Reading a nanobody interface two swaps at a time

An arginine sits on one strand of UPF0102 protein E7335_08260 from Clostridia, offering both a positive charge and a long hydrocarbon stem. The site around it takes in a helix, the N-terminal loop and another pair of strands joined by a turn. That protein is our target, and the binder is a nanobody of 114 residues. Nothing here has been measured: every structure and every effect on binding is computed.

The target sequence, possibly one domain of the protein, is: MNEHYRILTGENVAEEYLVSRGAKVLERNFRTRVGEIDLIVEMNGCIAFVEVKRRSTPRFGRPADAVTPAKRRKIILCAKQYIAMHHITSTRLRFDVVELTPGSINHIPGAFDATGMA

The starting nanobody is: QVQLVESGGGLVQAEGSLRLSCLVSGDISSFLAMGWYRQAPGKQREFVARILLGDIIKYADSVRGRFTISKDNSKKTLYLQMGSLQPEDTAVYYCRLDDDSAYWGQGTQVTVSS

In silico complex, binder last:
């Protein structure tokens, strides 16, 4: 199917948004036995592991609260497998959220980190 | 229950202009994408232009610089301003919305005479 004719998802829109901001897509829908990552991009010399969230209303609270501790753990473990697989040793890493709400899209760089993970 | 009604098509001379409208029955700010496609006789339906959430606009190479897509959320309307029209722009023009599904209008005929 032609890319412009396909049915769009929130992940497709988030990808186009990040690319319009200078991101280079490294991986889509990266899955392992421990979890999955919606998008992996390179942006400003950093590799960002991106979670895409679609909501019916804006949310309050910290950006980190957009992803549950259980989901954060799965994303972090999945990211470690990606890093090992691709022999990434010195590139700066972060975990981002892209939130889609009616009428808006919000990129939250560094929404959470691996701090405090057991 | 999304309904799309296109209007503004017609017969126009080459180098002329037309403005297409697409009236939407829902809040157009809530969709992932809105756009225009066209189908000439005997050809496959092809992409013309679209607006993604976040106001990212894309055009087909064949119309870039001649066509302008826009929307007016208060009027629930998507527009396509077509300038410098050529006979090869002759087609049925369709409005499309994307929100986990694709929704299409019935189309409006644009005919450009040489």
């Amino acid at each position: 199917m032609n890319e412009h004719y396909r049915i769009l998802t929130g992940e497709n829109v988030a990808e186009e948004y990040l690319v319009s901001r200078g991101a280079k897509v490294l991986e889509r829908n990266f899955r392992t036995r421990v979890g999955e990552i919606d998008l992996i991009v390179e942006m400003n010399g950093c590799i960002a592991f991106v979670e895409v969230k679609r909501r019916s209303t804006p949310r309050f609270g910290r950006p980190a609260d957009a992803v549950t501790p259980a989901k954060r753990r799965k994303i972090i473990l999945c990211a470690k497998q990606y890093i090992a697989m691709h022999h990434i040793t010195s590139t700066r890493l972060r975990f981002d959220v892209v939130e889609l709400t009616p009428g808006s899209i919000n990129h939250i760089p560094g929404a959470f980190d691996a701090t405090g993970m057991a | 229950q999304v309904q799309l009604v296109e209007s503004g098509g017609g017969l126009v001379q080459a180098e002329g202009s037309l403005r297409l409208s697409c009236l939407v029955s829902g809040d157009i700010s809530s969709f992932l994408a809105m756009g225009w496609y066209r189908q000439a006789p005997g050809k496959q339906r092809e992409f013309v232009a679209r607006i993604l959430l976040g106001d990212i606009i894309k055009y087909a190479d064949s119309v870039r610089g001649r066509f302008t897509i826009s929307k007016d959320n208060s009027k629930k309307t998507l527009y396509l301003q077509m300038g410098s029209l050529q006979p090869e722009d002759t087609a049925v023009y369709y409005c499309r919305l994307d929100d986990d599904s694709a929704y299409w209008g019935q189309g409006t005929q644009v005919t450009v005479s040489s």

Residues are numbered sequentially along each chain, without an antibody numbering scheme. At the outset, the arginine, Arg54, forms salt bridges with the binder's Asp99 and Asp100, while the binder's framework and CDR3 lean on the target's N-terminal residues. Each candidate makes two swaps in the reference, meaning the best design so far, which at first is the starting nanobody.

We begin with the binder's Leu32 to Val in CDR1 and Leu53 to Val in CDR2. The predicted verdict is a large loss, with no reliable pose. In the reference, Leu32 rests against the target's Thr9, Gly10, Val13 and Arg54, while Leu53 lies on the target's Leu100, Gly103 and Ser104. Valine is still greasy but a carbon shorter, so it may fall short of either surface.

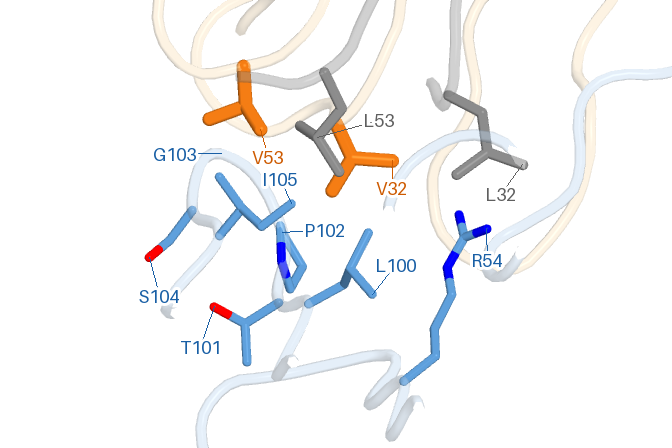
Leu53 to Val and Leu32 to Val near the target's Arg54 and Leu100 to Ile105, with old side chains gray, new ones orange and target residues blue. The close-ups each come from a single predicted structure, whose polar contacts are dashed; only those that persist from model to model count as bonds in the text.

For the candidate with Arg50 to Gln and Lys58 to His, both in CDR2, predicted binding shrinks sharply. Arg50 had hydrogen bonded to the backbone and side chain of the target's His4, and Lys58 had formed a salt bridge with the target's Glu16. No convincing complex emerges. Histidine is shorter than lysine and mostly uncharged, so losing that bridge is one plausible cause.

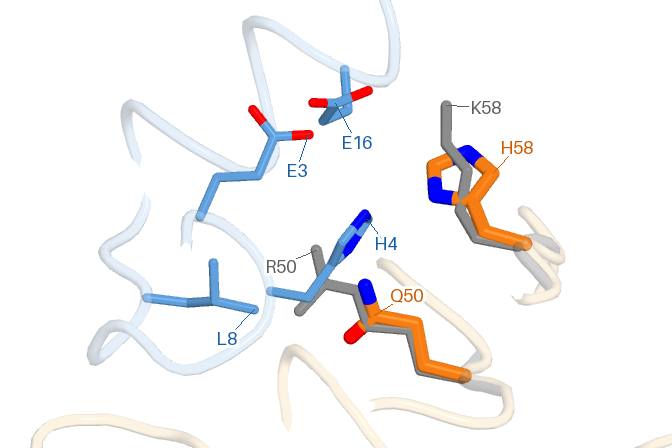
Arg50 to Gln and Lys58 to His, overlaid on the reference pose, with the target's His4, Leu8 and Glu16.

Swapped into the reference, Leu53 to Ile and the CDR3 change Ser101 to Gly impair modelled binding. Ile53 keeps the target's Gly103 and Ser104 but loses its Leu100, which suggests that where the side chain branches matters. The binder's position 101 only grazes the target's Ile7 either way. The salt bridge to the target's Glu16 also passes from Lys58 to Arg50.

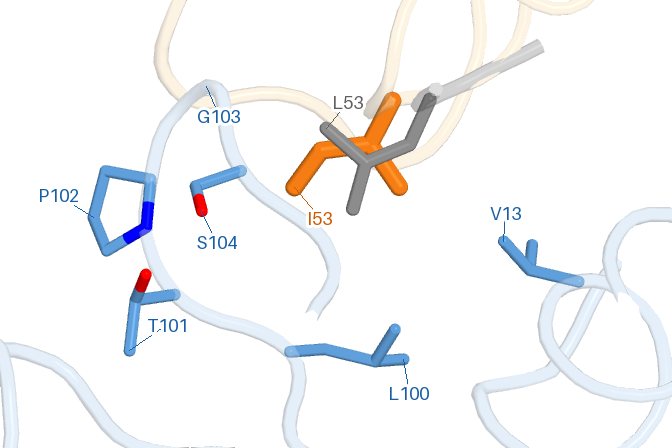
Leu53 to Ile beside the target's Val13, Leu100, Gly103 and Ser104.

Versus the reference, a candidate with Leu53 to Ser and, in CDR3, Ala102 to Gly is predicted to be much the weaker binder. It finds no dependable pose. The binder's Ala102 had hardly met the target's Ile7, so suspicion falls on position 53, where a small polar serine cannot cover the target's Leu100 as leucine does. Glycine could also loosen CDR3.

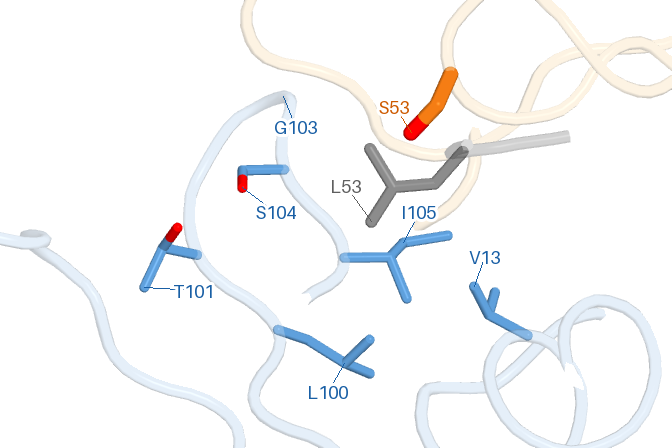
Leu53 to Ser with the target's Leu100, Gly103, Ser104 and Ile105.

With Ile56 to Val in CDR2 and Ser101 to Asn in CDR3, engagement with the target is predicted to intensify. Ile56 had leaned on Tyr17 in the target's helix, and the smaller valine leans on the neighboring Glu16 instead. Asn101, like the serine, just brushes the target's Ile7. These small changes do not clearly explain the gain, and neither swap can claim it alone. Both carry forward into the new reference.

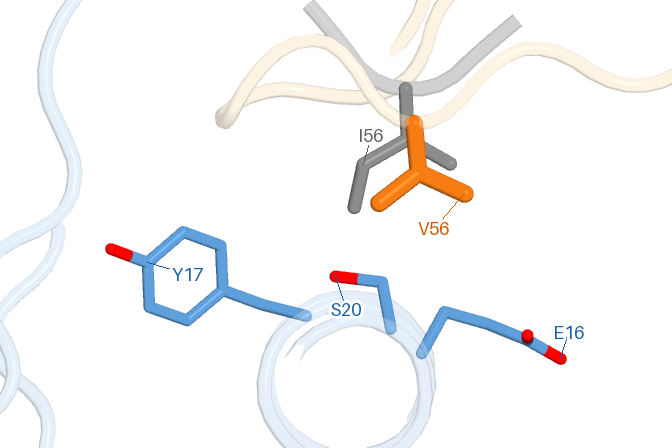
Ile56 to Val beside the target's Glu16, Tyr17 and Ser20.

Benchmarked against that reference, Arg50 to Ile with Asp99 to Gln ranks higher for predicted binding. In CDR2, position 50 trades its hydrogen bond to the target's His4 for packing against the target's Met1, a natural partner for a hydrophobic side chain. In CDR3, position 99 gives up its salt bridge with the target's Arg54, and glutamine only skims that residue and Leu8. The binder's Ser29 also settles against the target's Pro102. The new packing may outweigh the lost polar contacts, which would have had to compete with water. This candidate becomes the reference, so both swaps stay.

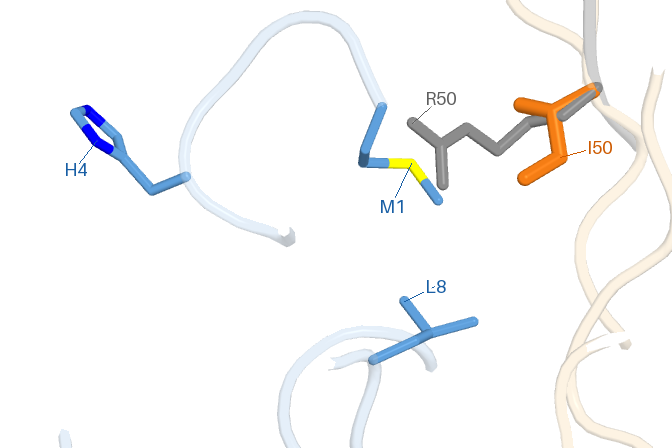
Arg50 to Ile with the target's Met1, His4 and Leu8.

Next come Leu52 to Phe in CDR2 and Asp98 to Tyr in CDR3. The computed verdict is a loss. Leu52 had touched the target's Glu16, and phenylalanine adds Tyr5, Leu8, Asn12 and Val13. Asp98 had rested on the target's Leu8, and tyrosine adds Thr9, Gly10 and Val13, with hydrogen bonds to Arg54 and the Gly10 backbone.

The pose shifts, however. The binder's Ser29 leaves the target's Pro102, and its Ser30 trades a backbone hydrogen bond with the target's Arg54 for one with Gly103. The binder's Leu32 moves off the target's Leu8 and picks up Leu100 and Gly103. The rings may gain their contacts by pushing the nanobody out of a better fit.

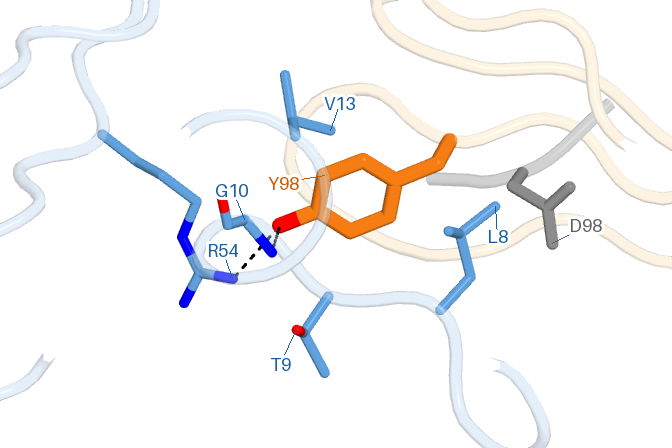
Asp98 to Tyr among the target's Leu8, Thr9, Gly10, Val13 and Arg54.

For Ile50 to Thr with Leu53 to Phe, the expected strength of binding falls steeply, and the placement becomes uncertain. Threonine offers less greasy surface to the target's Met1. Leu53 by now fits against the target's Ile105 as well as Leu100, Gly103 and Ser104, and a rigid ring may be too bulky there.

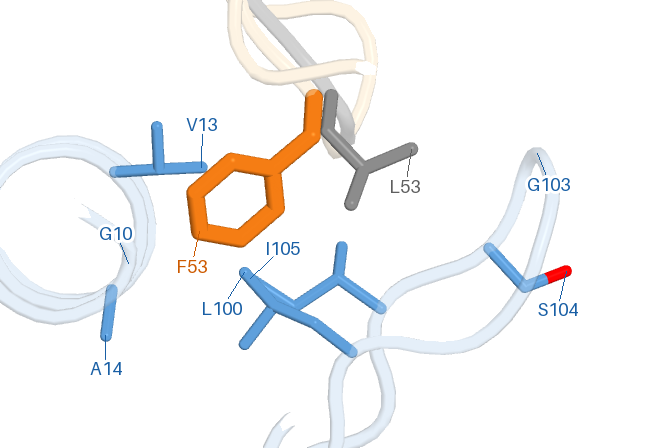
Leu53 to Phe, overlaid on the reference pose, with the target's Val13, Leu100, Ser104 and Ile105.

Introduced into the reference, the CDR1 swaps Ser29 to Ala and Leu32 to Ile weaken predicted binding. Ser29 had sat against the target's Pro102, whereas alanine only grazes Pro102 and Gly103. Ile32 holds on to the target's Leu8, Thr9 and Val13 but loses Gly10 and Arg54, and the binder's Lys58 stops packing on the target's Glu16. Isoleucine branches nearer the backbone than leucine and seems unable to span the same patch.

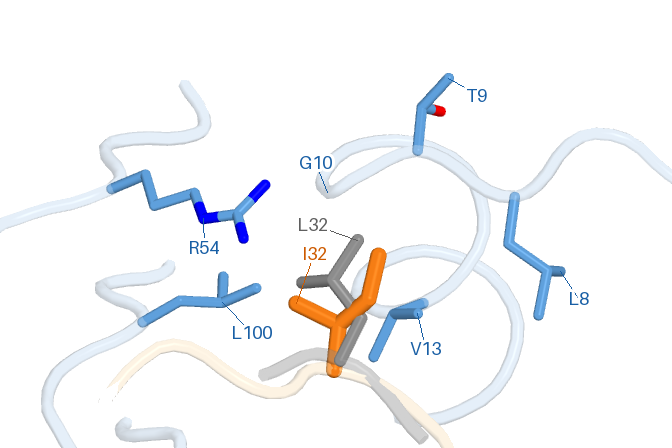
Leu32 to Ile with the target's Leu8, Thr9, Gly10, Val13 and Arg54.

Compared with the reference, Ser29 to Thr with Leu53 to Tyr is probably a far weaker binder. No trustworthy pose is left to inspect. Threonine adds a methyl group next to the target's Pro102. Tyrosine is the larger change, bringing a ring and a hydroxyl to the spot by the target's Leu100 and Ile105, where crowding is again plausible.

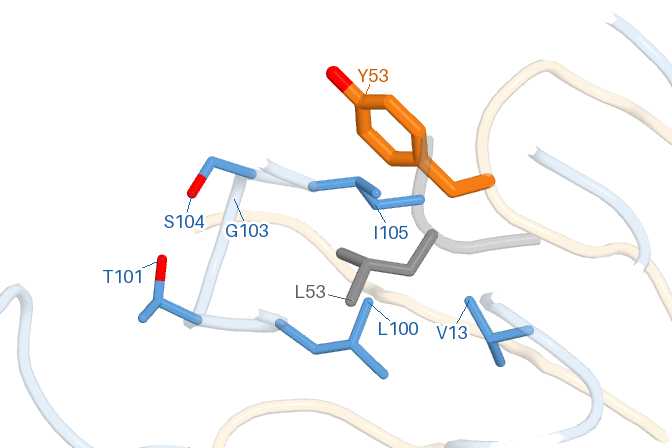
Leu53 to Tyr near the target's Val13, Leu100, Ser104 and Ile105.

With Ser29 to Trp and the binder's Gly54 to Ile in CDR2, predicted engagement fades badly, leaving no settled pose. Tryptophan puts the largest side chain where a small one had met the target's Pro102. Gly54 had made only glancing contact with the target's Tyr17 and Ile105, but glycine can adopt backbone angles that isoleucine cannot, and the loop may need them.

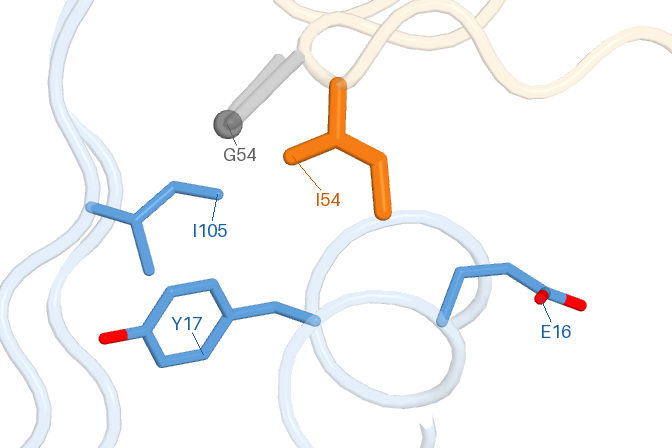
The binder's Gly54 to Ile beside the target's Glu16, Tyr17 and Ile105.

Set against the reference, Leu32 to His with Gly54 to Leu ranks far lower for modelled binding. The nanobody lands in a different pose. His32 abandons the patch between the target's Leu8 and Arg54 and barely reaches its Thr89, while the binder's Leu54 lies on the target's Lys80, Ile83 and Leu93. These contacts more likely reflect loss of the original fit than a useful second site.

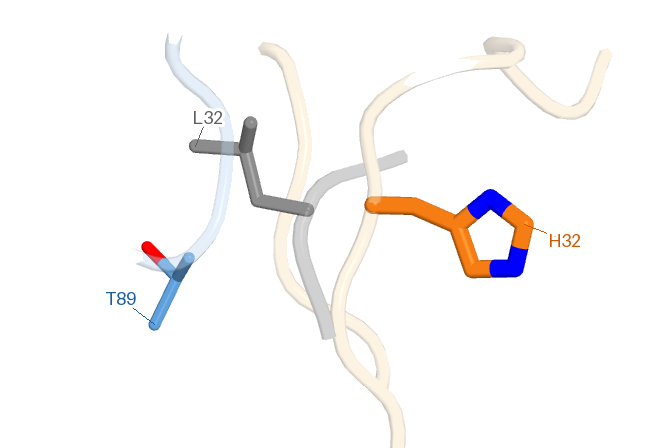
Leu32 to His near the target's Thr89, with the earlier binder overlaid on the new pose.

Now take Lys58 to Arg and Gln99 to Met. The predicted verdict is neutral, so the reference stays. Arginine preserves the salt bridge with the target's Glu16, though not lysine's packing against it, which suggests that charge is the main requirement. Methionine, like glutamine, only skirts the target's Leu8 and Arg54.

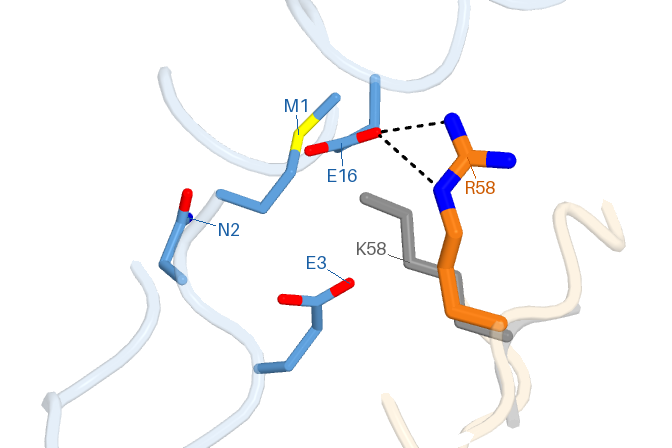
Lys58 to Arg with the target's Met1, Asn2, Glu3 and Glu16.

For Leu32 to Thr with Arg96 to Trp in CDR3, computed binding drops a long way and the pose is unresolved. Threonine is shorter and more polar than leucine, a poor match for the target's Leu8 and Val13. The binder's Arg96 has little contact with the target's Arg6 in the reference, but a bulky tryptophan could still disturb CDR3.

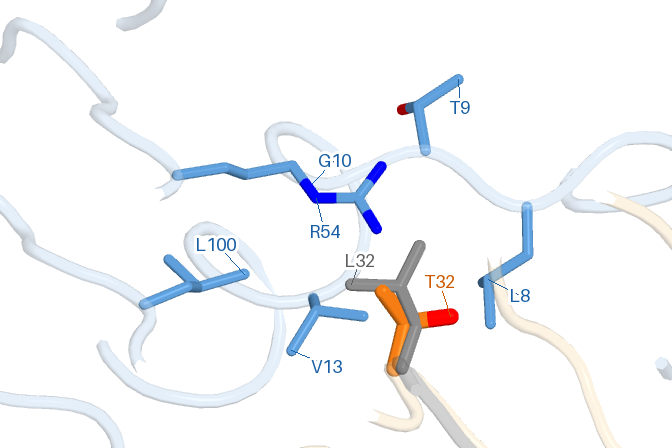
Leu32 to Thr, overlaid on the reference pose, with the target's Leu8, Gly10, Val13 and Arg54.

Placed in the reference, Leu32 to Ile and Leu53 to Arg severely impair predicted binding. No credible pose survives. Ile32 had kept a pose when paired with Ala29, so Arg53 probably accounts for the further damage. It would press a charge against the target's hydrophobic Leu100 and Ile105.

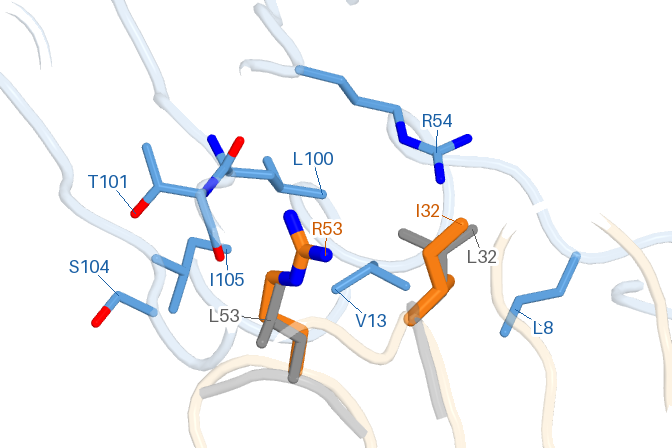
Leu32 to Ile and Leu53 to Arg, overlaid on the reference pose, with the target's Val13, Arg54, Leu100 and Ile105.

Versus the reference, Ser29 to Phe with Leu32 to Asn is expected to bind far more weakly, and its position on the target is unclear. Asparagine resembles leucine in shape, but would set a polar amide against the target's Leu8 and Val13. Phenylalanine may meanwhile crowd the target's Pro102.

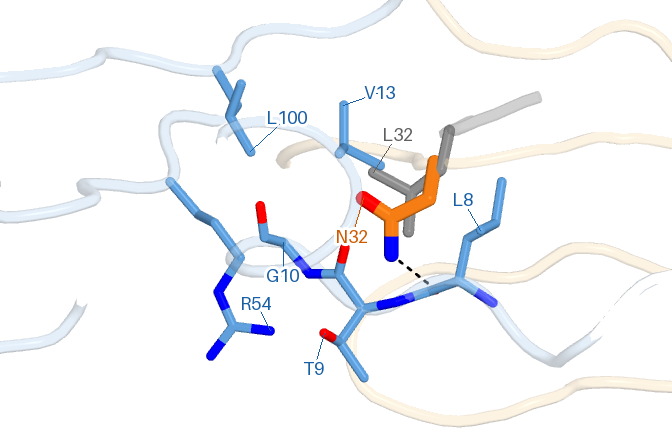
Leu32 to Asn with the target's Leu8, Thr9, Val13 and Arg54.

With Ala33 to Pro in CDR1 and Gly54 to Glu in CDR2, engagement likely fades a great deal, with no firm pose predicted. Both original residues scarcely touch the target, Ala33 at Leu8 and Gly54 at Tyr17 and Ile105, so lost contacts explain little. Each directly follows one of the binder's two leucines at 32 and 53, and restricting the backbone there could misplace them.

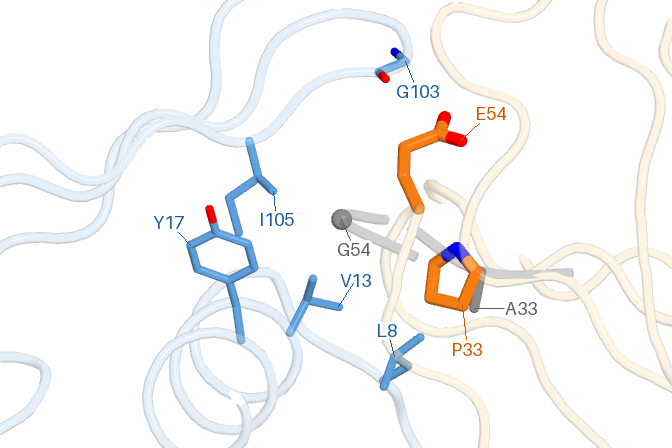
Gly54 to Glu and Ala33 to Pro, overlaid on the reference pose, with the target's Leu8, Tyr17 and Ile105.

The best design overall carries Ile56 to Val, Ser101 to Asn, Arg50 to Ile and Asp99 to Gln. It is predicted to bind far better than the starting nanobody, and its interface is modelled with confidence.

Its sequence is: QVQLVESGGGLVQAEGSLRLSCLVSGDISSFLAMGWYRQAPGKQREFVAIILLGDVIKYADSVRGRFTISKDNSKKTLYLQMGSLQPEDTAVYYCRLDQDNAYWGQGTQVTVSS

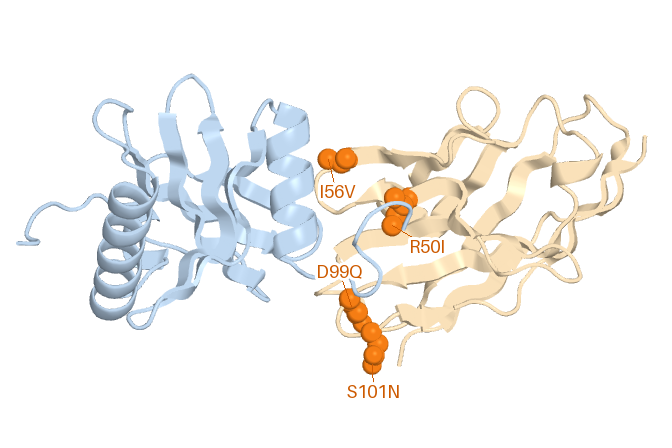
The final complex, with the target pale blue, the binder pale orange and side chains that differ from the start as orange spheres.

The predictions favor two leucines at the heart of the binder. Leu32 covers the target's Leu8, Thr9, Gly10, Val13 and Arg54, and Leu53 covers its Leu100, Gly103, Ser104 and Ile105. Every candidate replacing either fares worse, even with isoleucine, though each carries a second swap that may share the blame.

Around them, the models favor a hydrophobic Ile50 joining the binder's Phe47 on the target's Met1, and a long positive side chain at 58, lysine or arginine, for the target's Glu16. They also favor keeping Ser29 against the target's Pro102, the Ser30 backbone bonded to its Arg54, and glycine at the binder's position 54. Position 99 appears not to need a salt bridge. What the predictions discourage is smaller, polar or aromatic replacements for the two leucines, added bulk at 29, and rings at 52 and 98 together, which add contacts but shift the pose.